Design review: an antibody Fv against an HMG box protein

A glutamate on a helix of the target stood out in the binding site, because the starting antibody's heavy chain both hydrogen-bonded to it and rested a tyrosine against it. The target was an HMG box domain-containing protein from Acrobeloides nanus, and the sequence used may be one domain of it.

Target sequence: MTAKKSAKDSNAPKRPMSAYFFFVQDARPRLTQQGLKGPALLKASGVEWKELSPQQKAKFEVQAKDAKAKYEKEMAEYKAAK

Starting Fv: VH: QVQLTESGPGLVAPSQSLSITCTVSGFSLTDYAMHWVRQPPGKGLEWLVVIYADGDTSYNSALKSRLSISKDNSKSQVFLKMNSLQTDDTAMYYCARSGGEWYWGQGTTLTVSS VL: DIELTQSPATLSVTPGDSVSLSCRASQSVDSILHWYQQKSHESPRLLIKYASARNSGIPSRFSGSGSGTDFTLSINSVETEDFGMYFCQQRSPGQITFGGGTKLEIK

Backbone model:
Amino acid sequence: MTAKKSAKDSNAPKRPMSAYFFFVQDARPRLTQQGLKGPALLKASGVEWKELSPQQKAKFEVQAKDAKAKYEKEMAEYKAAK
Amino acid sequence: QVQLTESGPGLVAPSQSLSITCTVSGFSLTDYAMHWVRQPPGKGLEWLVVIYADGDTSYNSALKSRLSISKDNSKSQVFLKMNSLQTDDTAMYYCARSGGEWYWGQGTTLTVSS
Amino acid sequence: DIELTQSPATLSVTPGDSVSLSCRASQSVDSILHWYQQKSHESPRLLIKYASARNSGIPSRFSGSGSGTDFTLSINSVETEDFGMYFCQQRSPGQITFGGGTKLEIK
């Protein structure tokens, strides 16, 4: 009997957003107003993110930490329900 | 209130090393990336190097072997060192703060001549 | 590395003329292309960011357009204070390139 790939489980908690993706969401209105969209907006966000200080990143790191903590709690509950 | 001031030796002989300093005020080097850019007389701008707020660096690949950037956050100073100077390194050297709009210093002239 | 080629090298015009300056990239820079003005003995001044967004305090006679590899700075009705050098700049993480410049001079 050949081993089967595990089924994709739609009930598993979704992975948390990173600090960078929280920054992209925050910058999107401004970058859109400046004429950027789609891939160009993401590229500009990456350039700007690299230039941020740790202090400037701090609120996005907090958001990411909170999202990770929520994910870990939900994952523990998911695993316990098996 | 943001000010950037470059200082350097002015005249240096070929094969020697350059050391120039950018002194800043009105902001903290822990909050902004800093760049060095040069401009030969009558010619265009050439980006040299960046030091990010977190201390990470990136160099112009053509010049990387001769360049070094560092900073002292407590003294509000950024340093550029360049080895093996040649006459075509003669230029105006600018420091600049990025993070949106760039703020430029007035520049300092380096002449490399025997 | 990304190269930026500006043309023409020199534009000779009379105040009141309208002009267009070209910047071409060796590969796509999307819209992450900025325009600077540099007058004699001065540091560069940002005019246009992200190909088309005027920087704060820049007169409306300056406009930018383009994306990918072909970009244009337009000056509608050149004024005497507009003479000088104009540079395009691309910004990629850890790789910044300037064009060779276009000199705008009085005819």
């Amino acid at each position: 009997m050949t081993a089967k790939k595990s089924a994709k489980d739609s009930n598993a908690p979704k992975r948390p957003m990173s600090a960078y993706f929280f920054f992209v969401q925050d910058a999107r209105p401004r970058l859109t107003q400046q004429g950027l969209k789609g891939p160009a907006l993401l590229k500009a966000s990456g350039v700007e993110w690299k230039e941020l200080s740790p202090q400037q990143k701090a609120k996005f790191e907090v958001q990411a930490k909170d999202a990770k903590a929520k994910y870990e709690k939900e994952m523990a509950e998911y695993k316990a329900a098996k | 209130q943001v000010q950037l001031t470059e200082s350097g030796p002015g005249l240096v002989a070929p094969s020697q090393s350059l050391s120039i300093t950018c002194t800043v005020s009105g902001f903290s080097l822990t909050d902004y990336a800093m760049h060095w850019v040069r401009q030969p007389p009558g010619k265009g701008l050439e980006w040299l190097v960046v030091i990010y707020a977190d201390g990470d660096t990136s160099y112009n690949s053509a010049l990387k072997s001769r360049l070094s950037i560092s900073k002292d956050n407590s003294k509000s100073q950024v340093f550029l060192k360049m080895n093996s100077l040649q006459t075509d390194d003669t230029a105006m050297y600018y420091c600049a703060r990025s993070g949106g709009e760039w703020y430029w210093g007035q520049g300092t002239t380096l002449t490399v001549s025997s | 590395d990304i190269e930026l080629t500006q043309s023409p090298a020199t534009l000779s015009v009379t105040p009141g003329d309208s002009v267009s300056l070209s910047c071409r990239a060796s590969q796509s820079v999307d819209s992450i292309l900025h325009w600077y003005q540099q007058k004699s003995h001065e540091s560069p001044r940002l005019l246009i960011k992200y190909a088309s967004a005027r920087n704060s305090g820049i007169p409306s006679r300056f406009s930018g357009s383009g994306s990918g590899t072909d970009f244009t700075l337009s000056i509608n009705s050149v004024e005497t204070e507009d003479f000088g050098m104009y540079f395009c700049q691309q910004r990629s993480p850890g790789q910044i390139t300037f064009g060779g410049g276009t000199k705008l001079e009085i005819k």

Every structure and effect on binding described here was a computed estimate, presumably reasonable but never measured. Residues are numbered sequentially along each chain, not by an antibody convention.

The glutamate was target E51. Around it, the heavy chain also met target K50 and S53, while the light chain covered target L31, Q34, L36, A40, K43, A44, V47 and E48. At each step a script made one replacement in the incumbent, the best design up to that point.

1. Under light-chain I96T, predicted affinity for the target went up. Neither the isoleucine nor the threonine at this CDR-L3 position kept a steady contact with the target, although heavy-chain A33 newly settled against target E51. The smaller, more polar side chain may have adjusted how the loops sat together, but the contacts offered no direct explanation. The variant became the incumbent.

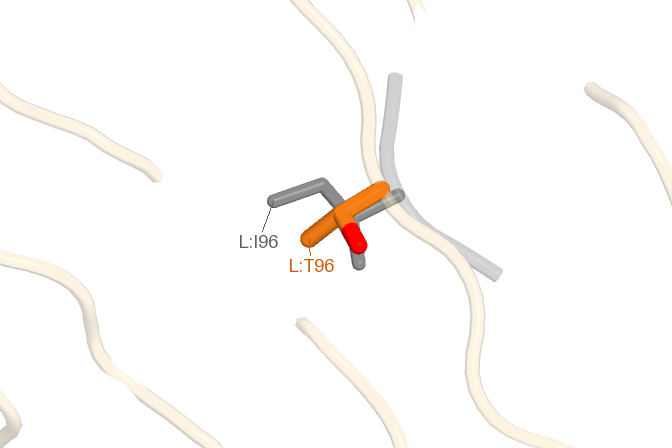
Light-chain I96T, with no target residue near enough to draw; close-ups show the old side chain in gray, the new one in orange and target residues in blue. Throughout, dashed lines are the polar contacts of just the one model drawn; the description keeps to bonds found in a majority of the models.

2. The light-chain replacement D30L was made, and the computed outcome for binding was a steep decline. In CDR-L1, the aspartate had lain against target A40 and formed a salt bridge with target K43. With leucine, the antibody could not be placed on the target with confidence, so there were no new contacts to read. Leucine cannot pair with a lysine's charge, and the complex as it stood may have depended on that pairing. The incumbent was kept.

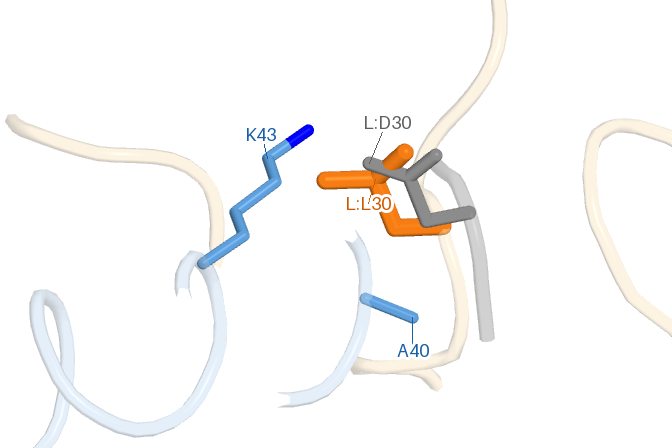
Light-chain D30L, laid onto the earlier design's pose, with target A40 and K43.

3. In the predictions, heavy-chain Y52F appeared to be neutral. Phenylalanine at this CDR-H2 position lay against target K50 and E51 just as tyrosine had, though heavy-chain A33 lost its contact with E51. The ring therefore seemed to supply the useful packing, with little help from the hydroxyl. The replacement was not carried forward.

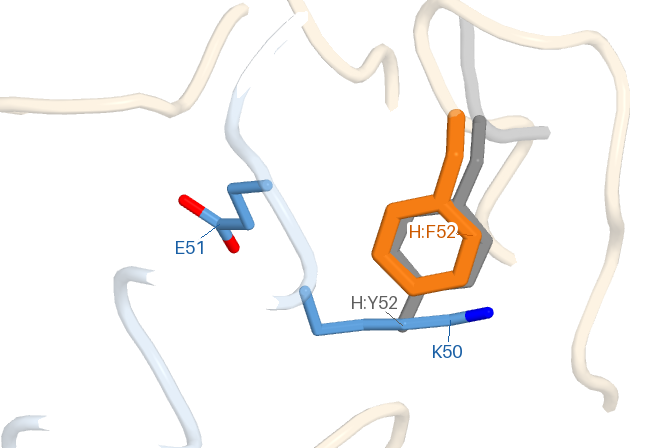
Heavy-chain Y52F beside target K50 and E51.

4. Engagement of the target by the light-chain R91Y variant was predicted to wane sharply. In the incumbent, this CDR-L3 arginine touched target V47 and formed a salt bridge with target E51, whereas the variant had no reliable bound arrangement. Tyrosine put a rigid, neutral ring where a flexible, positive side chain had been, so lost charge, poor fit or both could have been responsible. The arginine stayed.

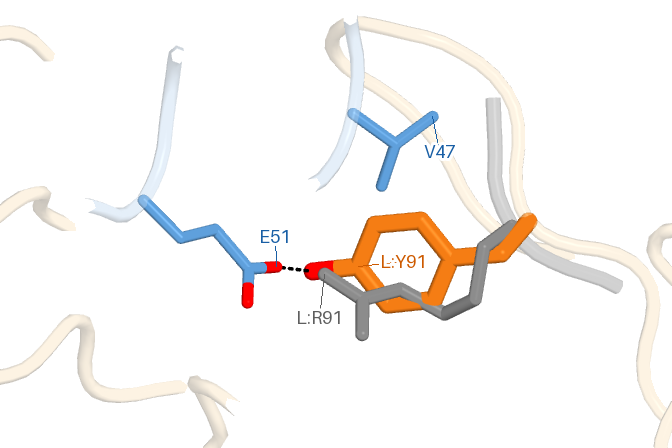
Light-chain R91Y with target V47 and E51.

5. When light-chain D30S was modeled, the complex with the target was strongly destabilized. The aspartate's contact with target A40 and its salt bridge to target K43 gave way to a placement too uncertain to interpret. Serine is small and polar but uncharged, which suggested that polarity alone could not stand in for the aspartate. The incumbent was unchanged.

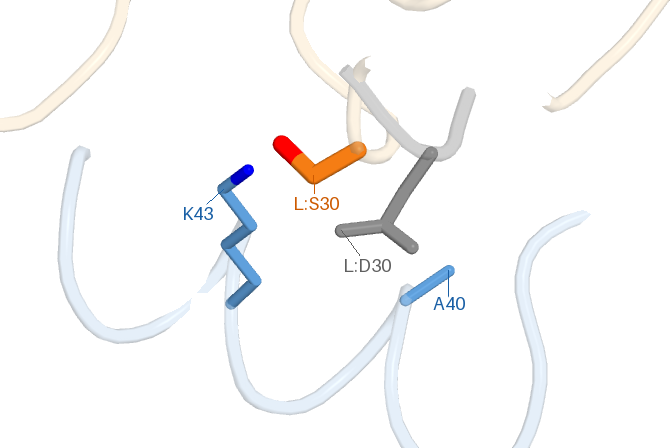
Light-chain D30S, superimposed on the earlier design's pose, near target A40 and K43.

6. Under light-chain Y50F, predicted affinity held about steady. The CDR-L2 tyrosine had packed against target L31, Q34, L36 and A44 and hydrogen-bonded to target E48. Phenylalanine kept Q34, L36 and A44, and light-chain I32 picked up target A40. The hydrogen bond and the L31 contact seemed dispensable, or were offset by the new packing. Tyrosine was retained.

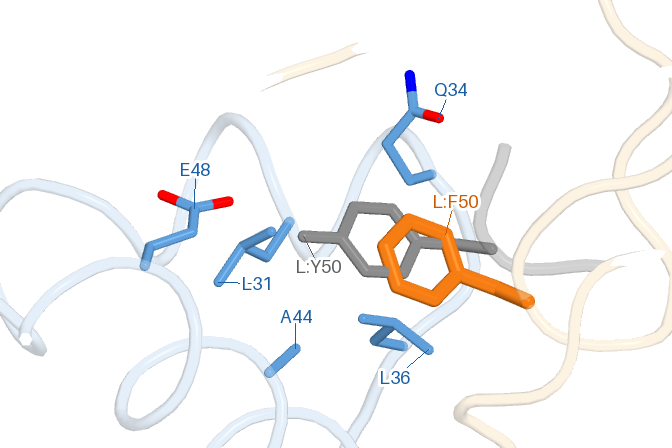
Light-chain Y50F among target L31, Q34, L36, A44 and E48.

7. The heavy-chain replacement D56N was made, and the computed outcome for binding was essentially no change. The CDR-H2 aspartate had formed a salt bridge with target K50, while the similarly shaped but neutral asparagine made no lasting contact. This bridge apparently contributed little, as can happen when water competes well for both charges. The incumbent stood.

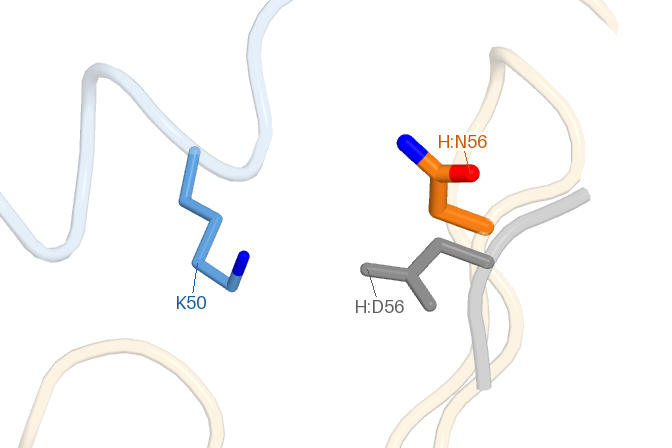
Heavy-chain D56N with target K50.

8. As modeled, light-chain Y50W appeared to be neutral for binding. Tryptophan covered target L31, Q34, L36 and A44 as tyrosine had, packed against target E48, and hydrogen-bonded to Q34 instead of E48. Heavy-chain A33 lost its contact with target E51. The patch seemed to have room for a larger ring without rewarding it, and the replacement was not adopted.

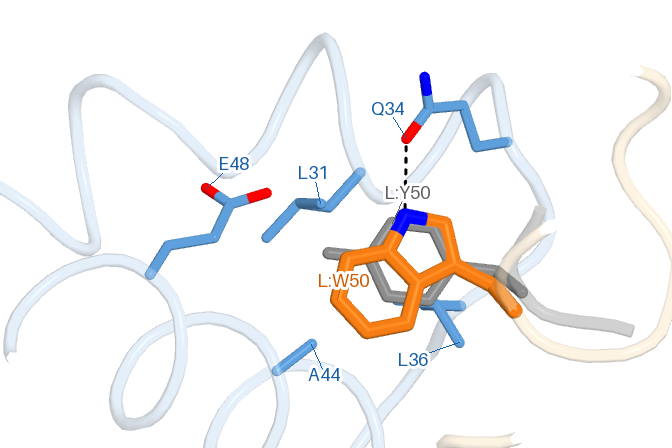
Light-chain Y50W with target L31, Q34, L36, A44 and E48.

9. Engagement of the target by the light-chain Y50M variant waned in the prediction. Of the tyrosine's partners, methionine kept only target L36, giving up L31, Q34, A44 and the hydrogen bond to E48. Since phenylalanine and tryptophan had both been tolerated, the likely preference was for a broad aromatic face, which a slender hydrophobic chain could not supply. The incumbent kept its tyrosine.

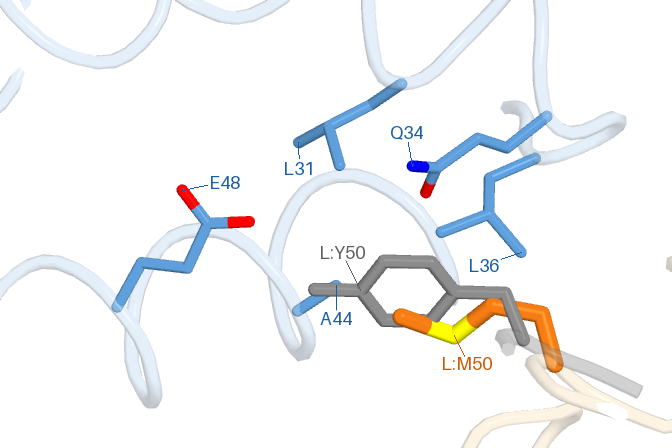
Light-chain Y50M alongside target L31, Q34, L36, A44 and E48.

10. When light-chain D30K was modeled, the complex was severely destabilized. Aspartate had touched target A40 and paired with target K43, but the lysine variant gave no trustworthy binding geometry. Reversing the charge removed that pairing and may have added repulsion from K43. The variant was dropped.

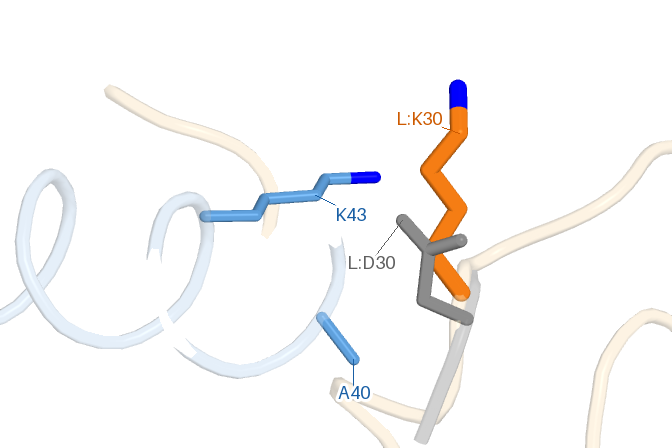
Light-chain D30K, overlaid on the earlier design's pose, with target A40 and K43.

11. Under heavy-chain Y52R, predicted affinity went down. Tyrosine had rested on target K50 and E51, whereas arginine touched only K50 and brought its own positive charge close to that lysine. The contact of heavy-chain A33 with E51 and the salt bridge of heavy-chain D56 with K50 also disappeared. Each of those had been lost before at little cost, so repulsion and the missing ring were the more plausible causes. The incumbent remained.

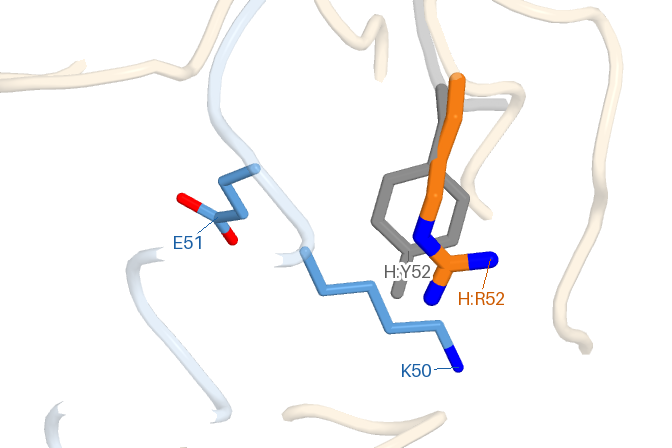
Heavy-chain Y52R next to target K50 and E51.

12. The light-chain replacement S31Y was made, and the computed outcome for binding was a large decline. The CDR-L1 serine had only grazed target L36 and A40, and the tyrosine variant could not be positioned with any certainty. A bulky ring may have crowded the interface or disturbed the loop, but the contacts did not settle the cause. Serine was kept.

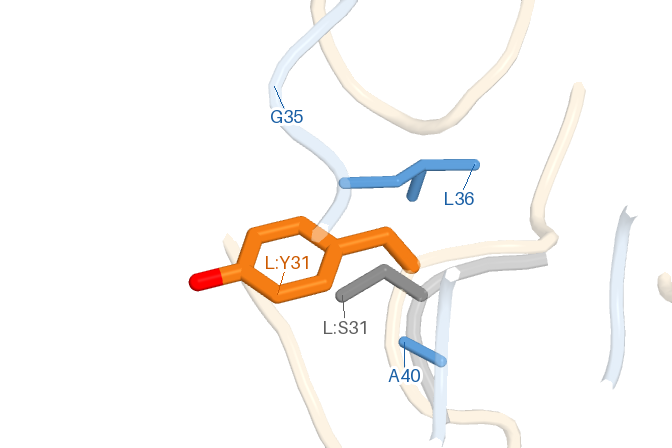
Light-chain S31Y with target G35, L36 and A40.

13. In the predictions, heavy-chain G99L appeared to boost binding. The CDR-H3 glycine had made a backbone hydrogen bond to target E51, while leucine instead packed against target E51 and L52. A nonpolar side chain where there had been none probably covered enough additional surface to outweigh that bond. This variant, still carrying light-chain I96T, became the incumbent.

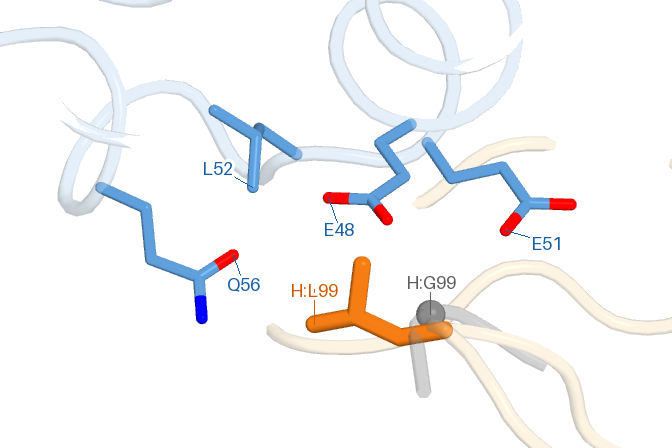
Heavy-chain G99L with target E48, E51, L52 and Q56.

14. Engagement of the target by the light-chain D30L variant of this incumbent was predicted to intensify. Aspartate had offered a contact with target A40 and a salt bridge to target K43. Leucine lay against target P39, A40 and K43, and light-chain I32 also gained A40. Proline, alanine and the hydrocarbon stem of a lysine make a reasonable surface for leucine. The same replacement had fared very badly in step 2, and the only difference in background was heavy-chain G99L. One reading was that the heavy-chain leucine steadied the complex enough for packing to take over from the salt bridge. The replacement was carried forward.

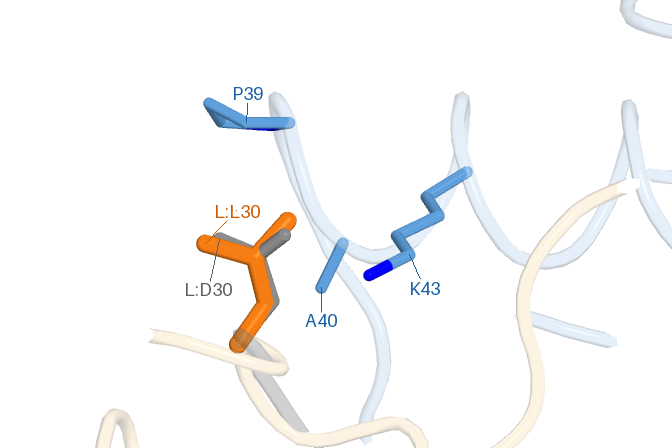
Light-chain D30L with target P39, A40 and K43.

15. When heavy-chain S98G was modeled, the stability of the complex was largely unaffected. The CDR-H3 serine had hydrogen-bonded to target E51, which glycine only brushed. The glutamate's other partners may have made that bond expendable. The incumbent kept its serine.

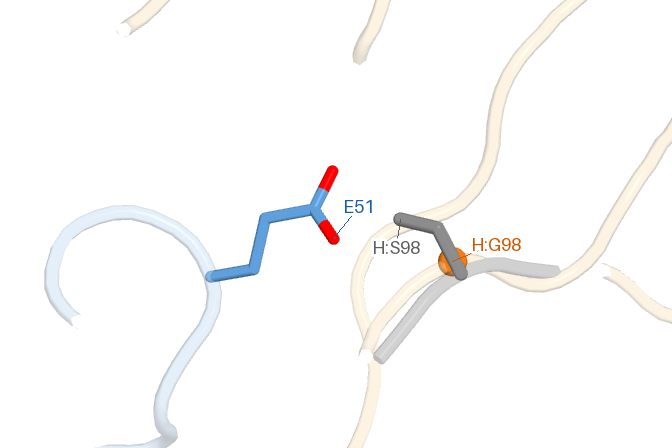
Heavy-chain S98G beside target E51.

The best design overall was the incumbent from step 14, which combined light-chain D30L+I96T with heavy-chain G99L. It was predicted to bind far better than the starting Fv, although confidence in its modeled interface was only moderate.

Final Fv: VH: QVQLTESGPGLVAPSQSLSITCTVSGFSLTDYAMHWVRQPPGKGLEWLVVIYADGDTSYNSALKSRLSISKDNSKSQVFLKMNSLQTDDTAMYYCARSLGEWYWGQGTTLTVSS VL: DIELTQSPATLSVTPGDSVSLSCRASQSVLSILHWYQQKSHESPRLLIKYASARNSGIPSRFSGSGSGTDFTLSINSVETEDFGMYFCQQRSPGQTTFGGGTKLEIK

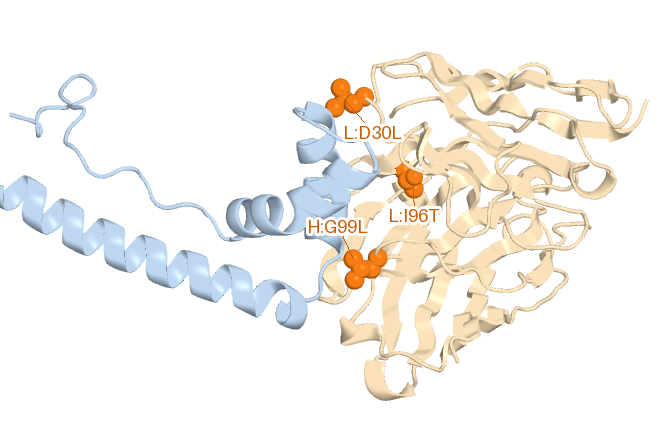
The whole final complex, with the target in pale blue, the binder in pale orange and the side chains that differ from the start as orange spheres.

The predictions favored a binder that surrounded target E51 and added nonpolar packing on either side of it. In the final complex, light-chain R91 paired with E51 and lay against target V47, while heavy-chain A33, Y52 and S98 also met the glutamate. Leucine was favored at heavy-chain 99, where it reached target L52. With that leucine present, light-chain 30 did better as a leucine against target P39, A40 and K43. Without it, aspartate was far better than leucine, serine or lysine. Threonine was preferred to isoleucine at light-chain 96, apparently through an indirect effect.

Aromatic rings were favored at heavy-chain 52, where tyrosine or phenylalanine covered target K50 and E51, and at light-chain 50, where tyrosine, phenylalanine or tryptophan covered the patch around target Q34, L36 and A44. Either tyrosine's hydroxyl, the charge of heavy-chain D56 and the side chain of heavy-chain S98 could each be given up singly at little predicted cost. The predictions argued against a positive charge facing target K43 or K50, methionine at light-chain 50, a bulky ring at light-chain 31, and trading light-chain R91 for tyrosine.